# A nanobody against a Vibrio ferredoxin domain

How do you grip a surface that is greasy in one place and charged right next door? Our site sets a helix bearing phenylalanine, leucine and methionine beside a loop of cysteine, glycine and basic residues. A binder has to cover the first while accommodating the second.

The target is a 2Fe-2S ferredoxin-type domain-containing protein from Vibrio: MTVELVVNNKTNMVTKGESISDKAHSIEGAEFSCLKGKCGRCLVEVINGELGHLSNSELEFLKLMGLATDGKYRLLCQGIAKSNAVVRKF

We start from this nanobody: QVQLVESGGGLVQPGGRLRLSCAASGFVSSILLIQWYRQSPGTERELVAAIFSITDKTDYGDSVKGRFTISRDNAKTTVYLEMNSLKPEDTATYYCSAFARRRFYWGRGTQVTVSS

Predicted complex (target, then binder):
Amino acid sequence: MTVELVVNNKTNMVTKGESISDKAHSIEGAEFSCLKGKCGRCLVEVINGELGHLSNSELEFLKLMGLATDGKYRLLCQGIAKSNAVVRKF
Amino acid sequence: QVQLVESGGGLVQPGGRLRLSCAASGFVSSILLIQWYRQSPGTERELVAAIFSITDKTDYGDSVKGRFTISRDNAKTTVYLEMNSLKPEDTATYYCSAFARRRFYWGRGTQVTVSS
């Protein structure tokens, strides 16, 4: 089964339950680098949907940046494709 | 706007050292994160080092840990990358990046070439 991940109005089809980092090379609209939740290149705002639990490295990054840790902001590479989601790149 | 200008690149022999500088101007007090990236032809841009403005916490890519050091001057307008024990694989264009006011800003890069 697939779900839609929309990044900056670019639609990407991802397998449900798949780690987004596994598809990083094919995700249009996003930039990735470390894939480990450390660099911030994949930082997005979640407009609709959710991307699963925040990883520990992601939580630390968001705290250091002074951003909310309630899922409003995510490092996309740490997300799980659970359902349709719409995100916007910083 | 934040503007970033890298300098200090050049040609150096293996085992040598270089110091890169990233001069920031514009809304520098709003900078939360400064990073160094590098990119070789045919490769993806790689995180080298990061420093967080509020805590001065640093982080490094695995391939440079122990050899490179990121630091800031007392005025916090210039960020440095001290590169020691340079190897041919460190050859790349080095880019400074800053996160400020919900945006990432990039410099134009400075070339580092490690060759005998």

Every structure and outcome here is computed, by evaluating modelled interfaces, and none is measured. Numbering runs sequentially along each chain, with no antibody scheme. Edits are always to the binder, and each round builds on the best design so far.

## The CDR loops around target M65 and F90

We begin with S53→P, I54→R and R102→A. The old S53 and I54, in CDR2, have no steady contact, while R102, in CDR3, forms a salt bridge with target E45 and rests on F90. The modelled interface is plausibly more stable, and we carry all three edits forward. R54 now reaches target G66, A102 still touches F90, and P53 stays clear. Binder F104 loosens from target G40. The salt bridge seems dispensable, but we cannot say which edit earns the gain.

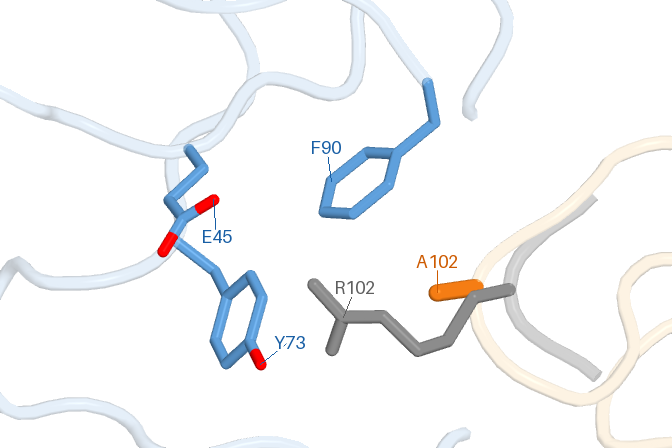
R102→A beside target E45, Y73 and F90, with the old side chain gray, the new one orange and the target blue. Each close-up shows one of several predicted models, with close polar atoms joined by dashes; the text counts only contacts that most of the models share.

Next comes V28→T, at a CDR1 position with no steady hold on the target. Predicted affinity matches the best design so far, so we keep valine. Threonine makes no steady contact either, which probably explains the tie. Elsewhere, binder R54 gains a hydrogen bond to the backbone of target K63, and binder D59 loses its salt bridge to target K38.

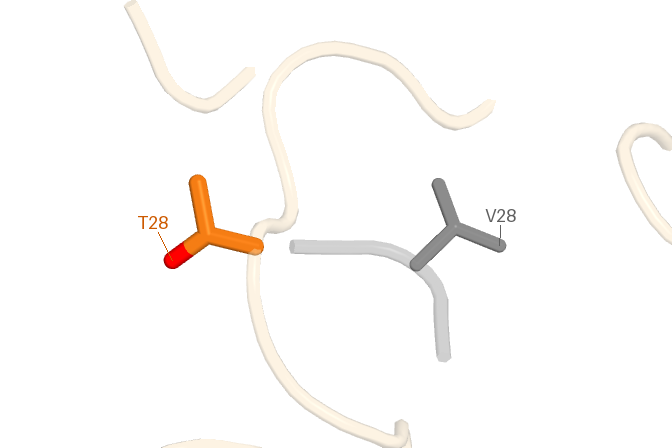
V28→T, with the old binder laid onto the new pose and no target residue near enough to draw.

Now take L32→K, where the CDR1 leucine lies against target M65. Predicted association is disfavored relative to the best design so far. Lysine still touches M65 and even hydrogen-bonds to its backbone, while binder R54 leaves target G66 and bonds to the backbone of K63. The new bonds may not repay the cost of bringing a charge beside a greasy side chain.

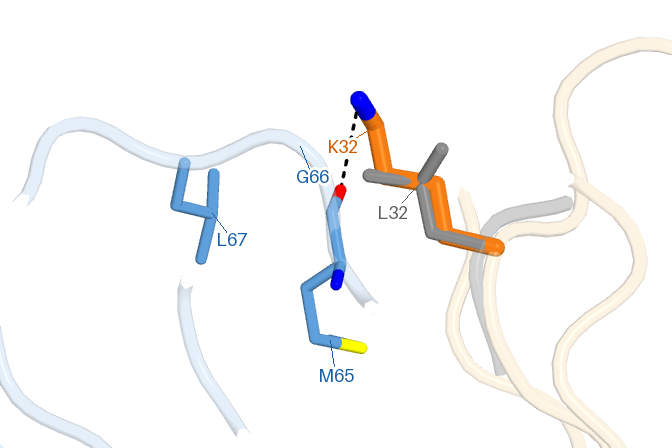
L32→K with target M65, G66 and L67.

What about F104→W? This CDR3 phenylalanine only grazes target G40 and R41. The modelled interface is plausibly far more stable, and this becomes the best design so far. Tryptophan settles against G40 and R41 and extends to target F90. Its larger ring system probably fills space that phenylalanine leaves open, and a flat face suits both exposed glycine backbone and an arginine side chain.

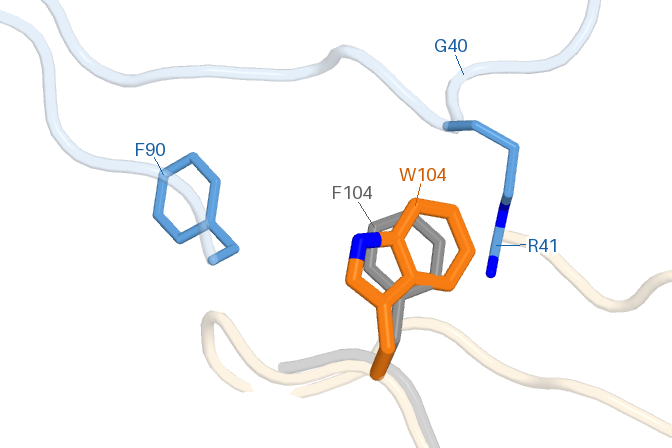
F104→W with target G40, R41 and F90.

## The target helix and the G40–R41 loop

This round combines L32→I, F52→V and T55→M. Binder L32 touches target M65, T55 touches L64, and F52 spans F61, L64 and M65. Predicted affinity falls sharply. The model finds no reliable placement for the binder, so there are no new contacts to read. All the replacements are hydrophobic, suggesting that shape matters too, though we cannot yet single one out.

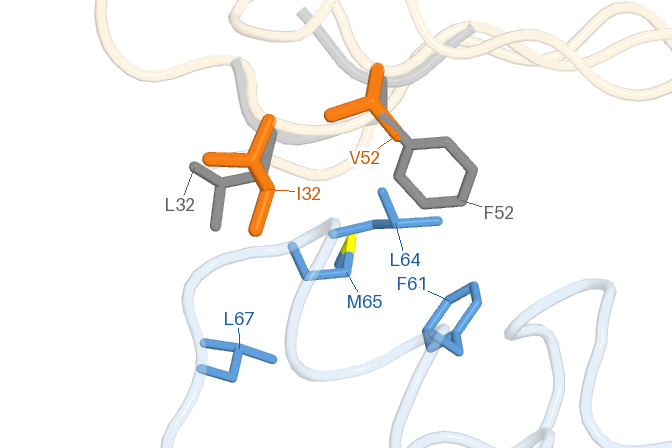
F52→V and L32→I, laid onto the earlier design's pose, with target F61, L64, M65 and L67.

Consider W104→D, replacing the ring that covers target G40, R41 and F90. Association is predicted to be strongly disfavored, and the pose becomes uncertain. You might expect aspartate to pair with R41, but a short, charged group probably cannot replace that broad contact surface.

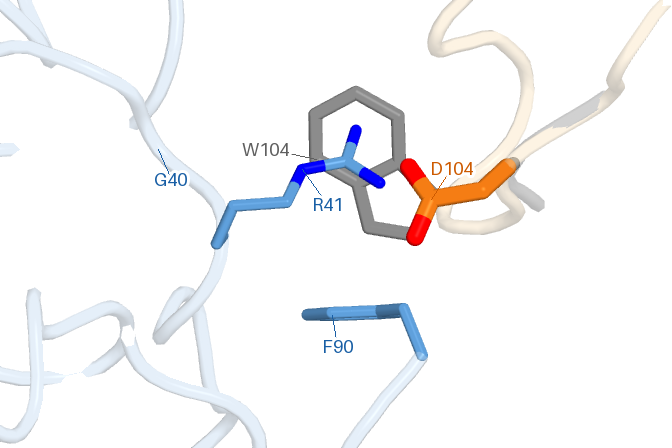
W104→D, laid onto the earlier design's pose, with target G40, R41 and F90.

Here is F52→V alone, at the CDR2 ring lying across target F61, L64 and M65. The modelled interface is plausibly far less stable. Again no dependable pose emerges, so this edit suffices to reproduce the loss seen in its earlier combination. Valine is presumably too short to span the helix face.

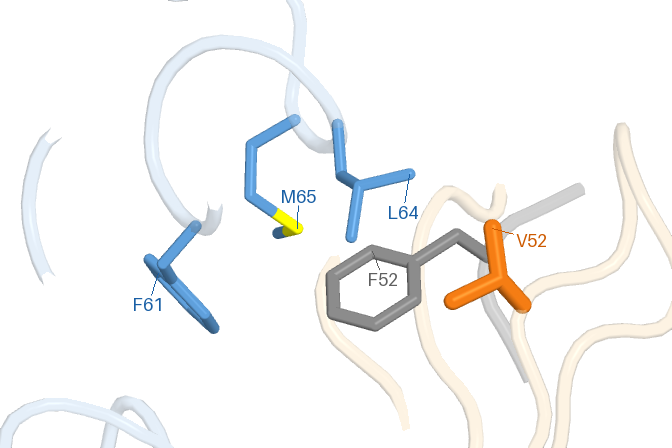
F52→V with target F61, L64 and M65.

We turn to V28→T, T55→Y and F99→L. Binder V28 is off the interface, T55 meets target L64, and F99, in CDR3, contacts target L43, M65 and F90. Computed affinity drops steeply. T28 stays clear and Y55 keeps L64, but L99 holds only M65. Binder L32 picks up target F90 as W104 loses it. Reduced reach at 99 is a reasonable suspect, although tyrosine may contribute.

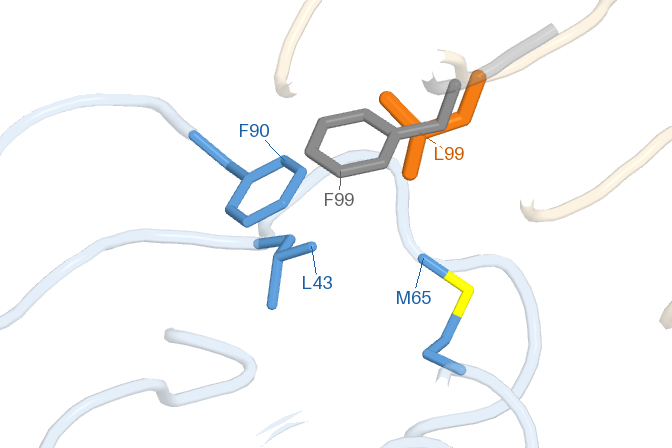
F99→L with target L43, M65 and F90.

Now we try L33→N, F52→W and A102→V. Binder L33, in CDR1, nestles against target F61 and M65, F52 covers the same helix, and A102 touches F90. Predicted association is heavily disfavored. The binder has no trustworthy pose. Asparagine may be too polar for this patch, or the larger residues may crowd it; we cannot separate these effects.

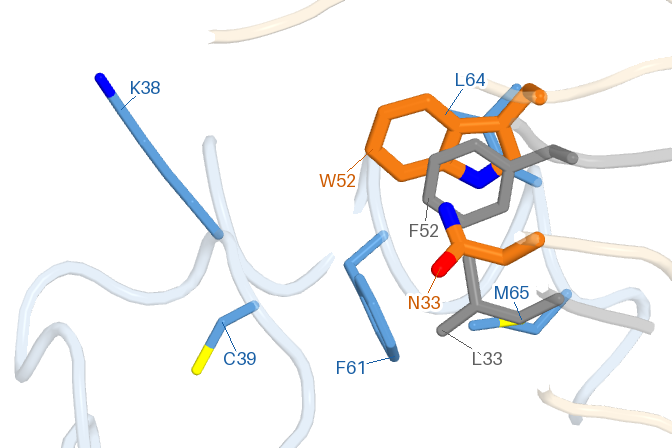
F52→W and L33→N with target K38, C39, F61, L64 and M65.

The next set is L32→Q, L33→F and S97→D. Both leucines touch target M65, L33 also meets F61, and S97 just brushes target R41. The modelled interface is plausibly less stable. Q32 trades packing on M65 for a bond to its backbone, F33 adds target C39, and D97 hardly engages R41. Binder Y37, W104 and W106 all lose their packing on R41, while binder R45 moves against it and bonds to target S33 through backbone. Swapping aromatic cover for a like charge may be the cost.

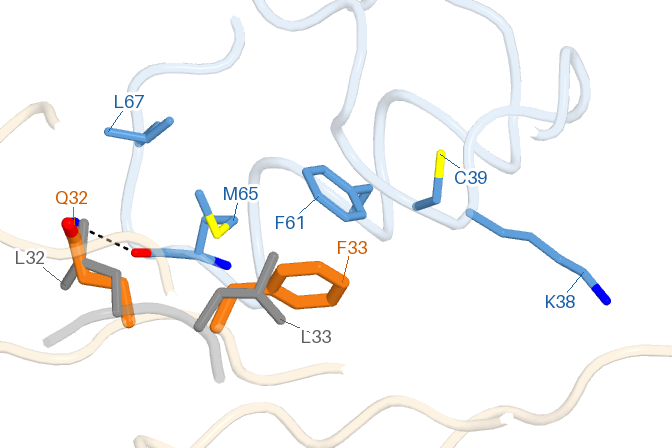
L33→F and L32→Q with target K38, C39, F61, M65 and L67.

Take L33→A, A102→G and W104→F together. The old residues contact target F61 and M65, target F90, and target G40, R41 and F90, respectively. Predicted affinity decreases greatly, and no pose is convincing. Every edit removes packing surface. Since earlier designs dock with F104, the other truncations probably share the blame.

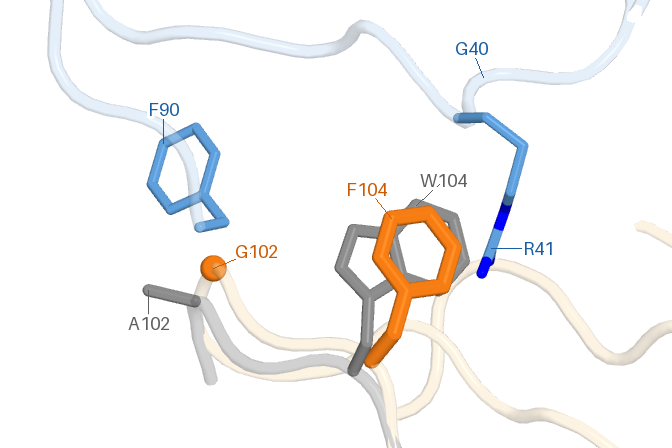
W104→F and A102→G, laid onto the earlier design's pose, with target G40, R41 and F90.

With W104→Y, we put a different aromatic where tryptophan meets target G40, R41 and F90. Association is predicted to be far less favorable, with no reliable pose. Like phenylalanine, tyrosine probably lacks the breadth to cover this patch, and its hydroxyl may fit poorly as well.

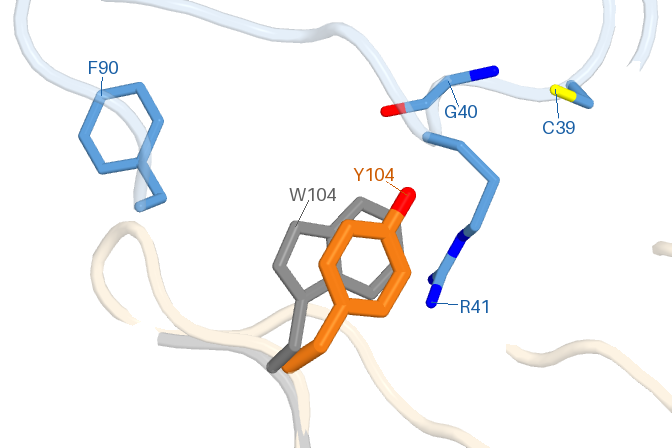
W104→Y, laid onto the earlier design's pose, with target C39, G40, R41 and F90.

## The helix end and the surroundings of target R41

Next is R54→S. In the best design so far, this arginine hydrogen-bonds to the backbone of target K63 and leans on G66. The modelled interface is plausibly less stable. Serine bonds to the backbone of target L64 instead and loses G66. Arginine's length likely lets it pack and donate a hydrogen bond at once, where the helix ends.

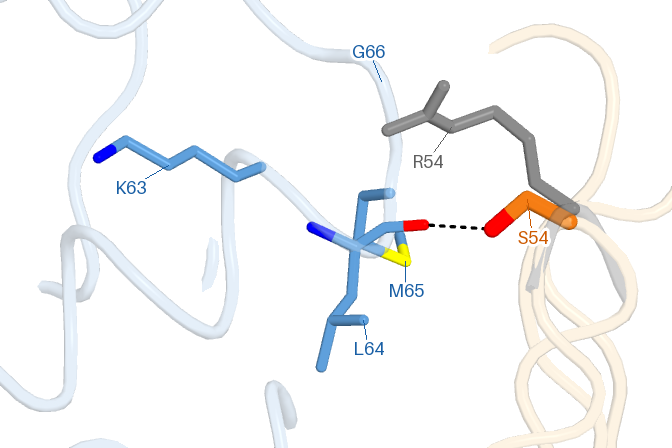
R54→S with target K63, L64, M65 and G66.

Now we isolate S97→D, at the serine that skims target R41. Predicted affinity falls a long way. Yet aspartate does form a salt bridge with R41. Meanwhile binder R45 ends up near that same positive charge, and binder T55 loses target L64. Repulsion and the cost of stripping water from aspartate may outweigh the bridge. Why the earlier combination containing this edit suffers less is unclear.

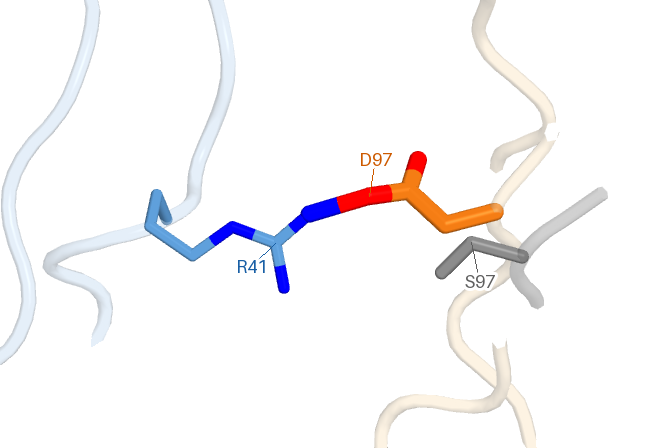
S97→D with target R41.

This round brings L33→V, D59→Y and S97→A. Binder L33 contacts target F61 and M65, while D59 and S97 lie only loosely against target K38 and R41, respectively. Computed association is strongly disfavored. Y59 gains packing on K38, but V33 loses F61 and A97 has no steady contact. The shorter residue at 33 may leave a gap against the helix, though no variant tests it alone.

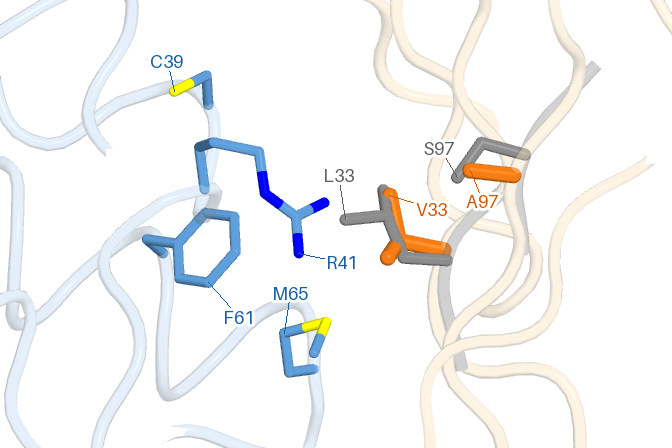
L33→V and S97→A with target C39, R41, F61 and M65.

## Target L43, M65, F90 and nearby C39

We combine F52→I, R54→Y and F99→M. Binder F52 covers target F61, L64 and M65, R54 holds K63 and G66, and F99 links L43, M65 and F90. The modelled interface is plausibly much less stable, and the binder's placement is unresolved. Losing the ring at 52 echoes the valine result, but any of these edits could contribute.

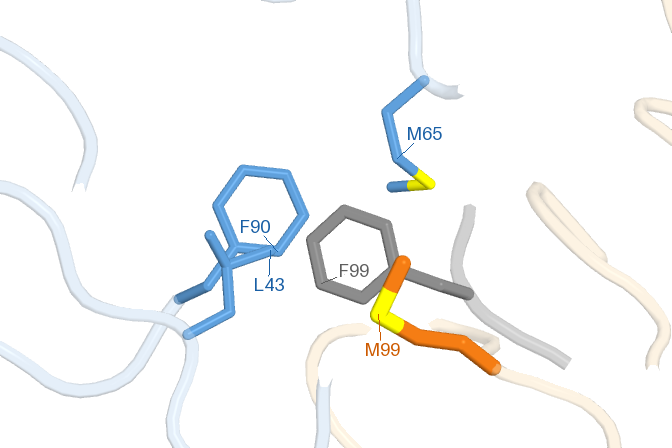
F99→M with target L43, M65 and F90.

Try F99→I by itself, at the ring touching target L43, M65 and F90. Predicted affinity decreases. Isoleucine keeps only F90. Binder L32 and R101 move onto that target residue, while A102 and W104 come off it. A compact, branched side chain seems unable to bridge the patch.

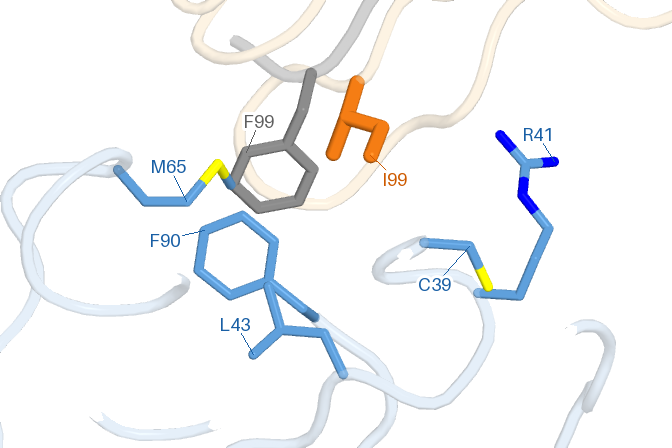
F99→I with target C39, R41, L43, M65 and F90.

Then we have Q35→W, where the binder's glutamine hydrogen-bonds to the backbone of target C39. Predicted association is strongly disfavored, and no credible pose appears. Tryptophan probably both forfeits that bond and crowds the loop.

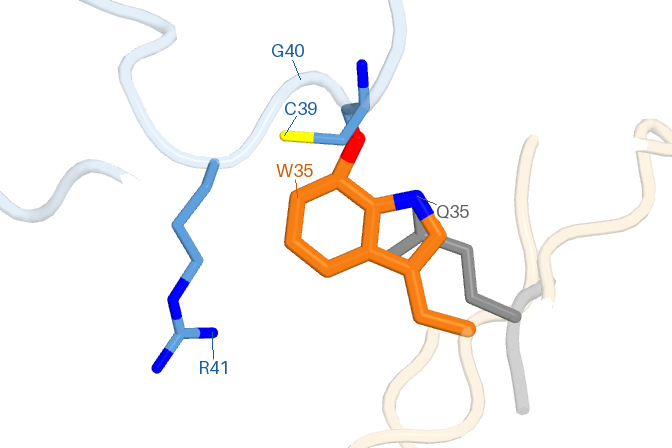
Q35→W with target C39, G40 and R41.

Here is F99→M alone, again replacing the contact with target L43, M65 and F90. The modelled interface is plausibly less stable. Methionine retains M65 and F90 but misses L43. Binder L32 and R101 gain target F90, and R101 pairs with target E45. Along the target helix, however, binder L33 loses M65, T55 loses L64, and K57 loses its salt bridge to E60. A flexible chain seems a poor substitute for the ring: none of the replacements tried here is seen to reach L43.

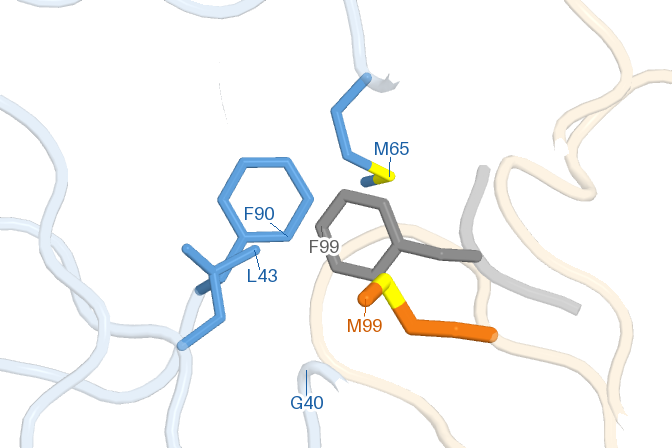
F99→M with target G40, L43, M65 and F90.

## What this surface asks of a binder

The best design overall carries S53→P, I54→R, R102→A and F104→W. It has a confidently modelled interface and is predicted to bind far better than the start.

Its sequence is: QVQLVESGGGLVQPGGRLRLSCAASGFVSSILLIQWYRQSPGTERELVAAIFPRTDKTDYGDSVKGRFTISRDNAKTTVYLEMNSLKPEDTATYYCSAFARARWYWGRGTQVTVSS

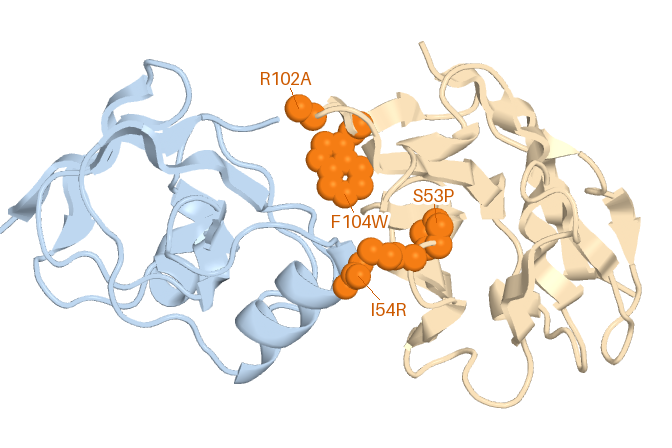
The final complex, with the target pale blue, the binder pale orange and the side chains that differ from the start as orange spheres.

The predictions favor broad aromatic side chains at the core: binder F52 across target F61, L64 and M65, F99 joining L43, M65 and F90, and W104 over G40, R41 and F90. Leucines at binder positions 32 and 33 complete the cover of M65, although 33 is only ever changed alongside other edits.

Around that core, they favor a slim hydrogen-bonding residue, Q35, for the backbone of target C39, and a long one, R54, at the helix end. The framework contributes too, with binder Y37 and W106 against target R41 and L47 on C39. Binder T55 and K57 rest on target L64, and K57 pairs with E60.

The predictions argue against smaller side chains at 52, 99 and 104, a lysine at 32, bulk at 35 and an aspartate at 97. On this target, a new hydrogen bond or salt bridge is no assurance of better predicted binding, so preserve the close packing first.